Client: The target is a response regulatory domain-containing protein from Alphaproteobacteria.

Target sequence: MNDLTQTRLLAGRAILVVEDQYVIAEELAQLLLQLGAQVIGPFARVDIDLAAQPRPDAALLDIHLRGRPVFALADRLRAEGVPLLFLTGYDASVLPPAYRDLPWLSKPVDARQLATALAGLLGAGEAG

Starting nanobody, numbered sequentially along the chain: EVQLVESGGGLVQAGGSLRLSCVASGITISNRFMAWYRQPPGNERDWVATIWGGRTKYADSVKGRFTVSRDNAKNTLYLQMNSLEPEDTATYYCWDINNNIWGQGTLVTVSS

Predicted starting complex, target first:
Amino acid sequence: MNDLTQTRLLAGRAILVVEDQYVIAEELAQLLLQLGAQVIGPFARVDIDLAAQPRPDAALLDIHLRGRPVFALADRLRAEGVPLLFLTGYDASVLPPAYRDLPWLSKPVDARQLATALAGLLGAGEAG
Amino acid sequence: EVQLVESGGGLVQAGGSLRLSCVASGITISNRFMAWYRQPPGNERDWVATIWGGRTKYADSVKGRFTVSRDNAKNTLYLQMNSLEPEDTATYYCWDINNNIWGQGTLVTVSS
């Protein structure tokens, strides 16, 4: 009867993080670890050997990475059934049309926002 | 600008029911990550339910008693609360998770 272990909302889950801003990436990783997640990354670039990683249960993807666009990686992850959560410094209207219906969060992201969004995404298969 | 306005709170006896409404303006809720949170007196905000598209997830403490839904034509998010208990007493908040925008809350008091 220890509902306080609810702080381990993501226990047993592996979350991929792709974010090139060091402070934000570190902050996200710490929040995920506090929620009990295994963190894959954070990676600053999209050149990721996914076969060398544990399979992600979800991915946090910064839309505005310097260099290469994140969308080729996003397409690969979607094809494997990995839920995506995009991070953007702008409102949703700047997302490409193919991604406008996918979930996103505006940076800066706080702990409650992140926890609630990921809990929803990881539970989404129940209803749908 | 994005605005969320909750209503429907009030005093209800244990075992009773209430339906909360959250009317949104400045966004279209059909594609939004939306949630209900509650803040019991003197405590921190607790997650209640999340809705994304046609998908829902509930806190264990409210599963089977609470149902979140939305009416896209009215741009309104609902929380149907049944079998209310005194521990459900709280200010209930609607939350646009995408933009981190909260409503002002509506108070629910469940008397024993």

Consultant: Nothing here is measured; every structure and effect on binding is a model's prediction.

Client: What do Phe33Trp in the nanobody's CDR1 and Ile97Arg in CDR3 do?

Consultant: The starting design has no reliable placement, so neither original residue has known partners. By the model, the pair makes binding less likely. The placement stays uncertain, leaving no contacts to explain why.

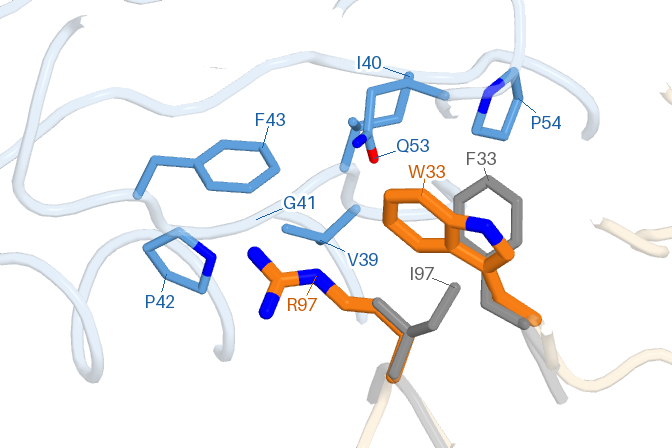
Phe33Trp and Ile97Arg near target Phe43 and Gln53, the old binder overlaid on the new pose, with old side chains gray, new ones orange and target residues blue. Here and below, any dashes link polar atoms that lie close in one sampled model; a bond that most other predictions lack is treated as absent in the text.

Client: And Phe33Tyr with Ala35Leu, both in CDR1?

Consultant: This design is also predicted to be less likely to bind than the start. Both side chains grow, but without a settled pose the cause is unclear.

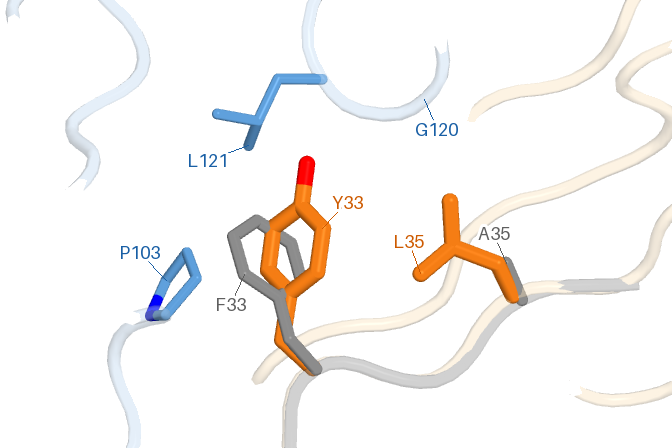
Phe33Tyr and Ala35Leu near target Pro103 and Leu121, the old binder overlaid on the new pose.

Client: What about Thr56Phe in CDR2?

Consultant: The predicted chance of binding is about the same. The ring only grazes target Glu126, probably too little to matter.

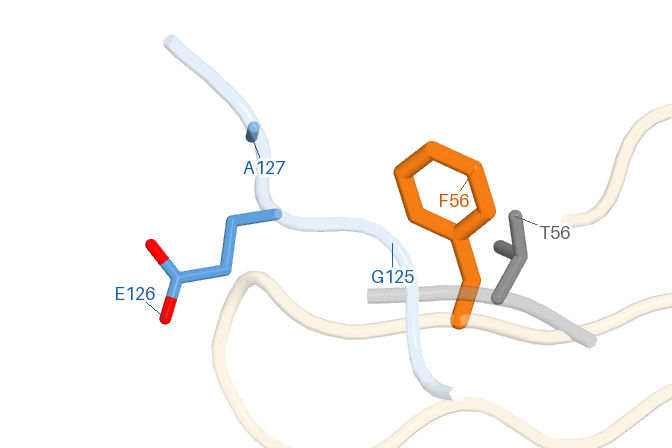
Thr56Phe near target Gly125, Glu126 and Ala127.

Client: Trp52Lys in CDR2, with Asn98Val in CDR3?

Consultant: The model finds binding less likely, with no dependable contacts before or after to say why.

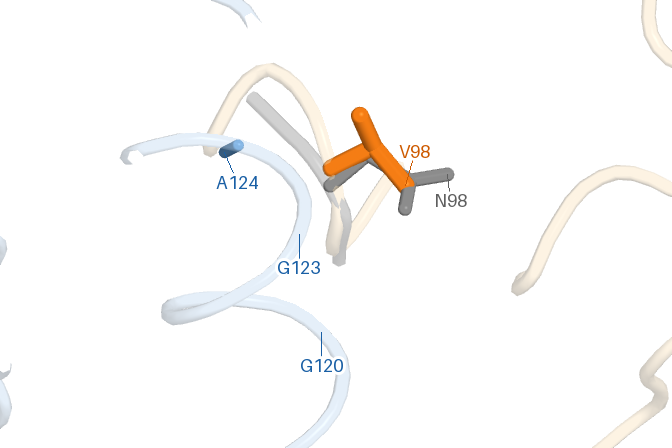
Asn98Val near target Gly120 and Ala124, the old binder overlaid on the new pose.

Client: Suppose CDR2 loses a charge through Arg55Asn.

Consultant: Binding is predicted to be about as likely, and the pose remains unresolved. The starting design is still the incumbent.

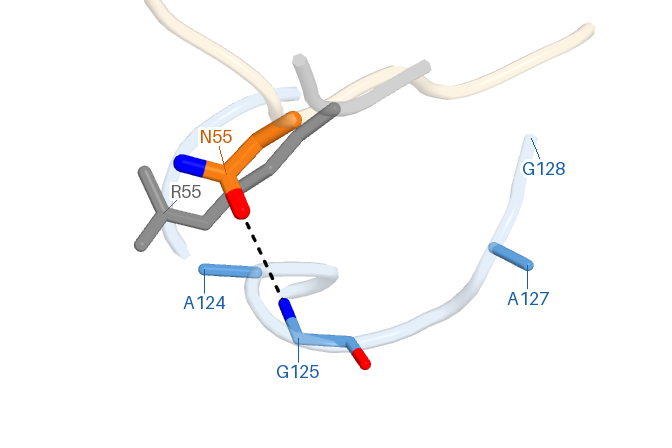
Arg55Asn near target Ala124 and Gly128.

Client: How does Asn99Arg in CDR3 fare?

Consultant: It is more likely to bind, by the model, and becomes the incumbent. The nanobody now has a definite pose, with Arg99 against target Trp104. A long, positively charged side chain plausibly suits that aromatic ring better than short asparagine.

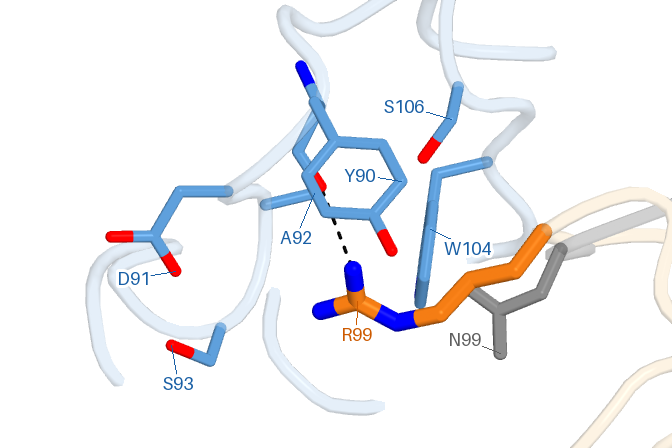
Asn99Arg near target Asp91, Trp104 and Ser106.

Client: The nanobody's Arg32, in CDR1, also rests on target Trp104. What does Arg32Ile do?

Consultant: The predicted likelihood hardly moves, so Arg32 stays. Isoleucine keeps no lasting contact, suggesting this position contributes little.

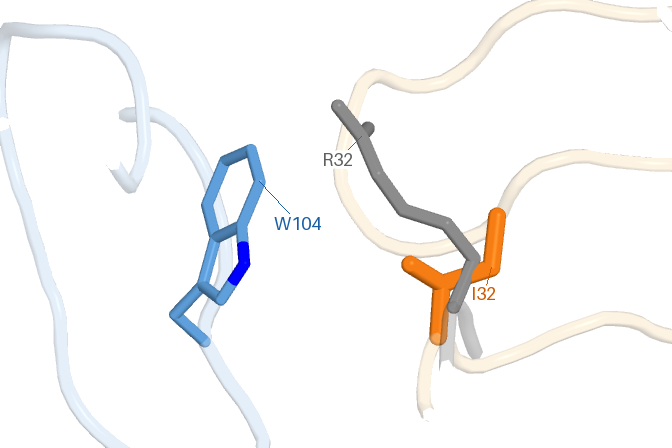
Arg32Ile near target Trp104.

Client: Phe33 sits against target Pro103, Ala117 and Leu121, and Arg55 against target Ala124. What about Phe33Arg with Arg55Ser?

Consultant: The model makes binding far less likely, and the pose dissolves. A charge on that nonpolar patch is a plausible cause, though the two substitutions cannot be separated.

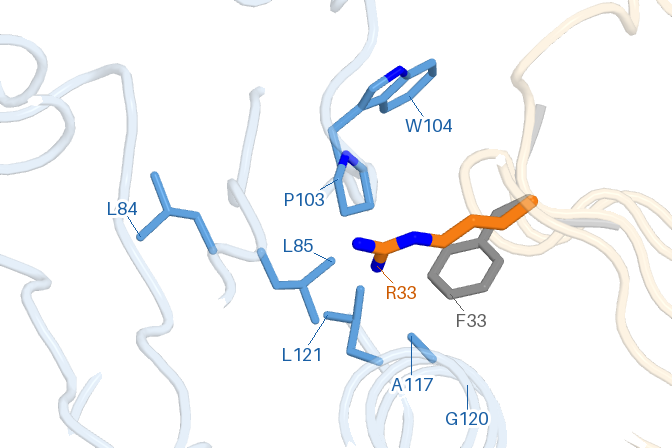
Phe33Arg overlaid on the earlier pose, near target Pro103, Ala117 and Leu121.

Client: Next is Arg32Tyr, at the contact with target Trp104, and Ala35Met, where alanine just brushes target Thr116.

Consultant: Binding becomes much less likely in the prediction, with no trustworthy pose. Methionine may crowd the target helix, but tyrosine could also be responsible.

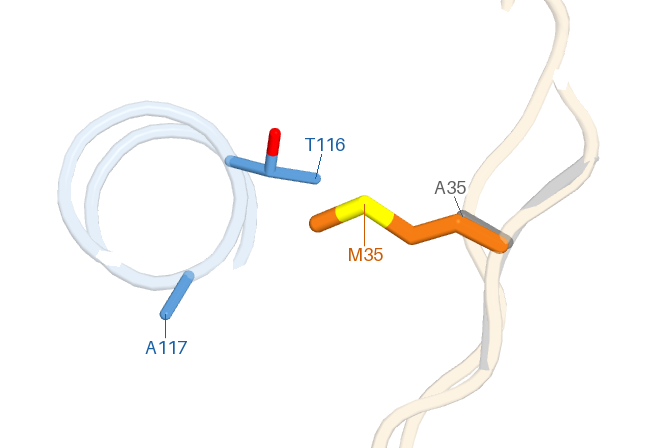
Ala35Met overlaid on the earlier pose, near target Thr116 and Ala117.

Client: What of Phe33Ser with Asn100Leu? That CDR3 asparagine hydrogen-bonds to target Asp110 and lies against Gln113.

Consultant: This design is far less likely to bind, by the model, and loses its placement. Serine is probably too small and polar for the patch under Phe33, while leucine's side chain cannot hydrogen-bond.

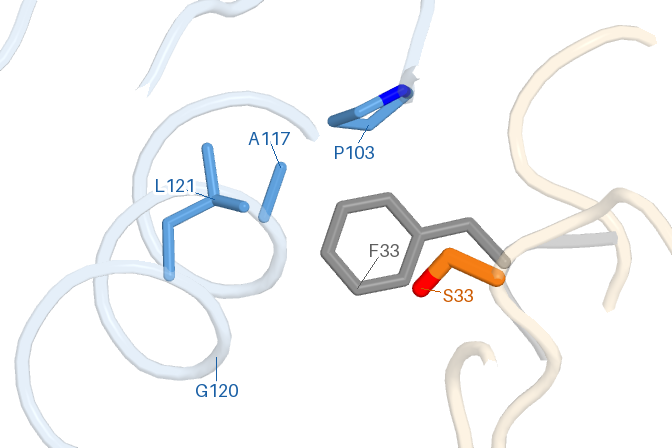
Phe33Ser overlaid on the earlier pose, near target Pro103, Ala117 and Leu121.

Client: And Ile97Leu with Asn98Leu?

Consultant: Ile97 contacts target Gln113 and Thr116, its backbone hydrogen-bonding to Gln113. Asn98 leans on target Trp104, hydrogen-bonds to that residue's backbone, and pairs backbones with target Ser106. With both replaced, the predicted chance of binding falls steeply and no clear pose survives. Losing the polar side chain at 98 or changing the branching at 97 could unseat CDR3.

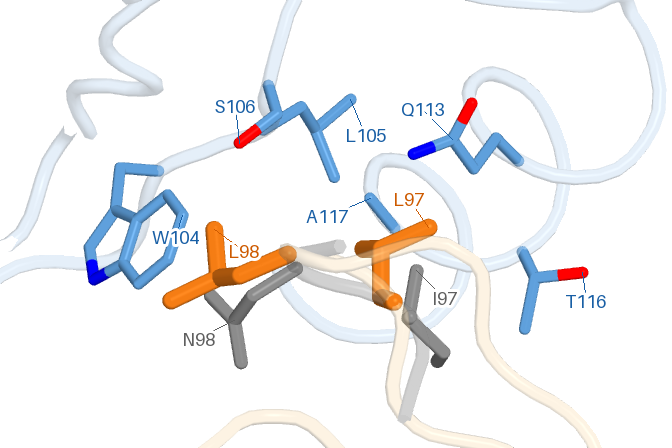
Ile97Leu and Asn98Leu overlaid on the earlier pose, near target Trp104, Ser106 and Gln113.

Client: What if Phe33Val comes with Arg99Asn, changing the contacts with the target's nonpolar patch and Trp104?

Consultant: The model rates binding far less likely, and the pose is uncertain again. This undoes the helpful substitution at 99, so valine's own effect is unknown.

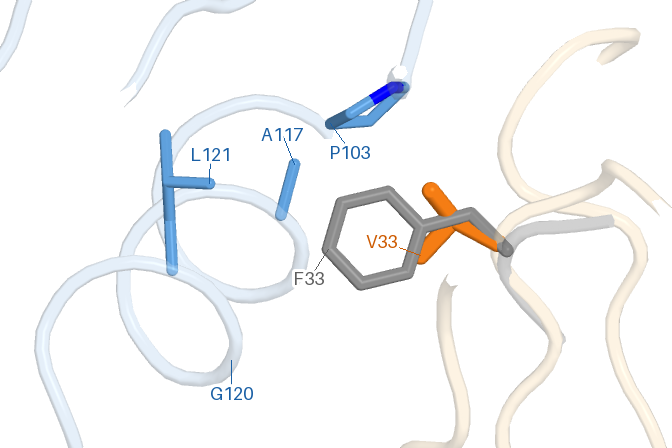
Phe33Val near target Pro103, Ala117 and Leu121.

Client: Lys57 in CDR2 hydrogen-bonds to the backbone of target Ala119 and touches Gly123. How about Lys57Val, with Arg99Lys beside target Trp104?

Consultant: Far more likely to bind, says the model, so both enter the incumbent. Val57 lies against target Gly120, Gly123 and Ala124, and Lys99 keeps the Trp104 contact. The nanobody's Tyr37 and Thr50 now reach target Thr116 and Gly120, respectively. Compact valine may let CDR2 settle closer to those small residues, though either substitution could drive the gain.

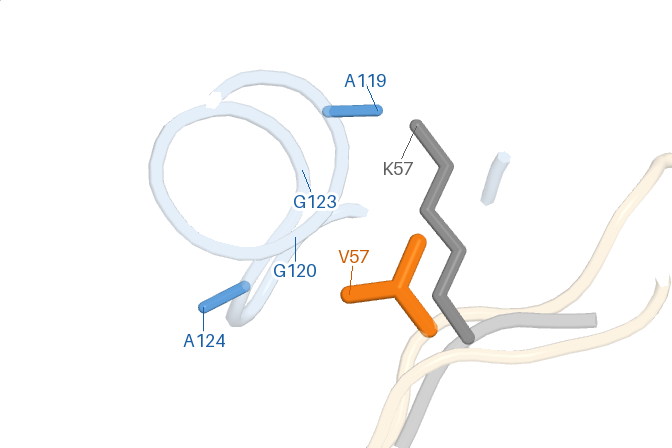
Lys57Val near target Ala119, Gly120, Gly123 and Ala124.

Client: Asn100 still meets target Asp110 and Gln113. What does Asn100Lys do?

Consultant: Binding is predicted to be less likely, so asparagine stays. Yet lysine forms a salt bridge with target Asp110, hydrogen-bonds to the Pro108 backbone and still touches Gln113. These contacts do not explain the decline; perhaps they fail to repay the cost of desolvating and immobilizing a flexible, charged side chain.

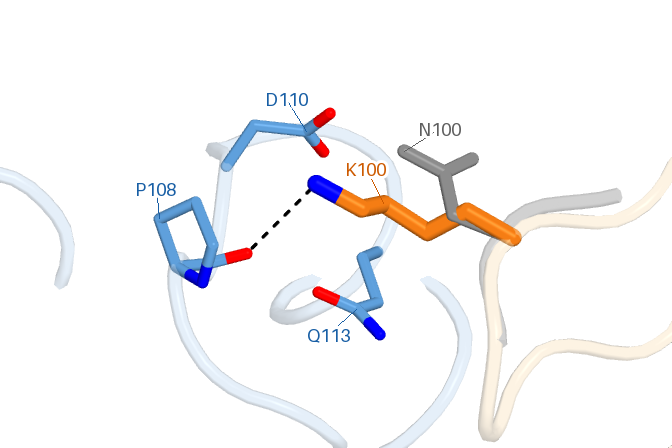
Asn100Lys near target Pro108, Asp110 and Gln113.

Client: And Phe33Met on the nonpolar patch, with Asn98Ser beside target Trp104 and Ser106?

Consultant: The model finds this more likely to bind, making it the incumbent. Met33 keeps target Pro103 and Ala117 but loses Leu121, while Ser98 preserves the asparagine's hydrogen bonds. The nanobody's framework Trp47 gains contact with target Ala119. Slimmer side chains of similar chemistry may seat better, but neither earns separate credit.

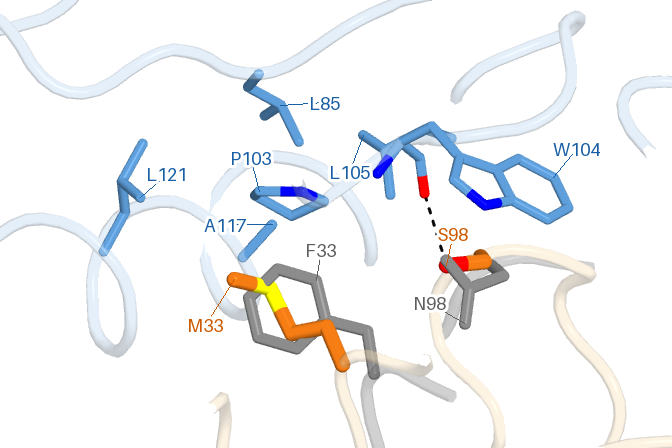
Phe33Met and Asn98Ser near target Pro103, Trp104 and Ala117.

Client: Trp95 in CDR3 covers target Arg112, Gln113 and Thr116. What about Trp95Glu, with Arg32Met at target Trp104?

Consultant: The predicted likelihood drops, and the incumbent stands. Met32 still touches Trp104. Glu95 forms a salt bridge with target Arg112 but gives up the broad packing, and the nanobody's Ile97 no longer packs against Gln113. That coverage probably matters more than the charge pair, although Met32 may contribute.

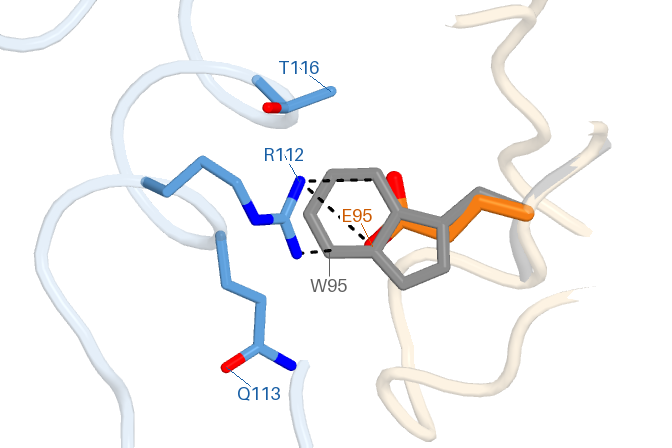
Trp95Glu near target Arg112, Gln113 and Thr116.

Client: In CDR2, Trp52 rests on target Leu102 and Pro103, while Tyr58 has no stable partner. What do Trp52Ile and Tyr58Trp do?

Consultant: Together they make binding more likely, by the model, and are carried forward. Ile52 contacts target Gly120 and Leu121 instead, and Trp58 packs against and hydrogen-bonds to target Glu126. The nanobody's Gly54 and Arg55 gain hydrogen bonds to the backbone of target Gly128 and Gly120, respectively. CDR2 seems to fit the helix end and tail better, through either substitution or both.

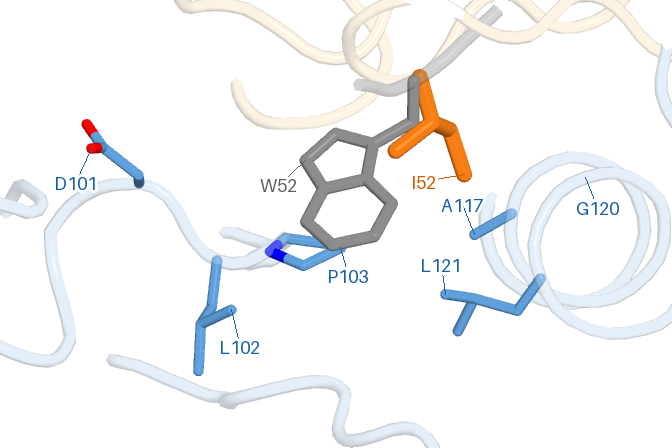
Trp52Ile near target Pro103, Gly120 and Leu121.

Client: Ser98 hydrogen-bonds to the target's Trp104 and Ser106 backbone, and Asn100 to target Asp110. What follows from Ser98Phe with Asn100Ser?

Consultant: The design is much less likely to bind in the model, and has no credible pose. Phenylalanine is bulky and cannot replace the hydroxyl's bond, while serine at 100 may fall short of Asp110.

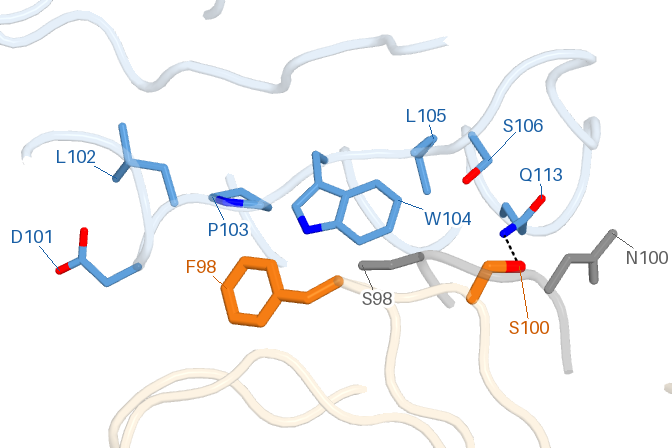
Ser98Phe and Asn100Ser near target Trp104, Ser106 and Gln113.

Client: And Arg32Met with Lys99Tyr, where both old residues touch target Trp104?

Consultant: By the model, binding is far less likely. Tyr99 still contacts Trp104 and Met32 skims it, but the nanobody's Gly54 and Arg55 lose their hydrogen bonds to the target backbone. Since Arg32Ile is tolerated earlier, losing the charge at 99 is the likelier cause, though unproven.

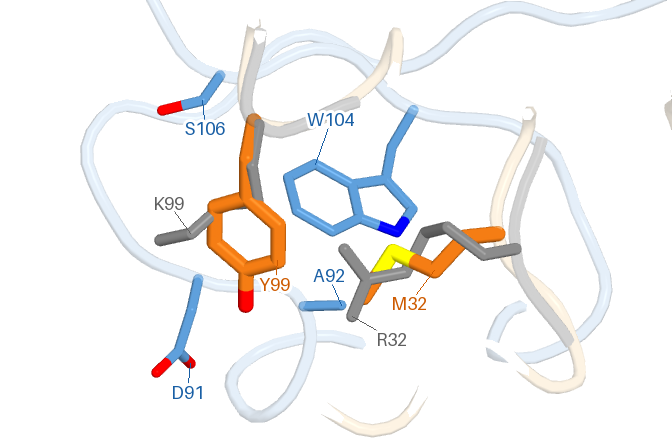
Lys99Tyr and Arg32Met near target Asp91, Trp104 and Ser106.

Client: Which design is best overall?

Consultant: The incumbent, carrying Phe33Met, Trp52Ile, Lys57Val, Tyr58Trp, Asn98Ser and Asn99Lys. It has a confidently modelled interface and is predicted to be far more likely to bind than the start.

Its sequence: EVQLVESGGGLVQAGGSLRLSCVASGITISNRMMAWYRQPPGNERDWVATIIGGRTVWADSVKGRFTVSRDNAKNTLYLQMNSLEPEDTATYYCWDISKNIWGQGTLVTVSS

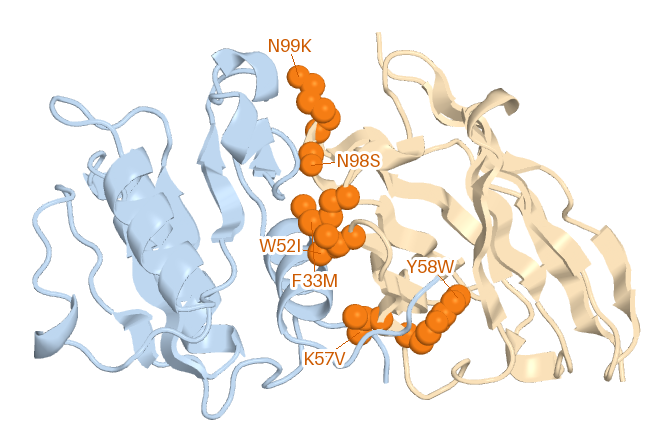
The final complex, target pale blue and nanobody pale orange, with side chains that differ from the start as orange spheres.

Client: What does this target want from a binder?

Consultant: Along the target's Trp104 to Ser106 strand, the predictions favor a small hydrogen-bonding residue at nanobody position 98 and a long, positive one at 99. They favor Trp95 and Ile97 against the target helix at Gln113 and Thr116, with Asn100 reaching target Asp110.

Position 33 suits a sizeable nonpolar side chain, such as methionine, over target Pro103 and Ala117. In CDR2, compact hydrophobic residues at 52 and 57 suit the surface around target Gly120, with Trp58 meeting target Glu126.

Mostly on evidence from paired substitutions, the predictions disfavor charged or small residues at 33, extra bulk at 35, hydrophobic residues at 98 and loss of charge at 99. They also warn against trading established packing or hydrogen bonds for a salt bridge, as at 95 and 100.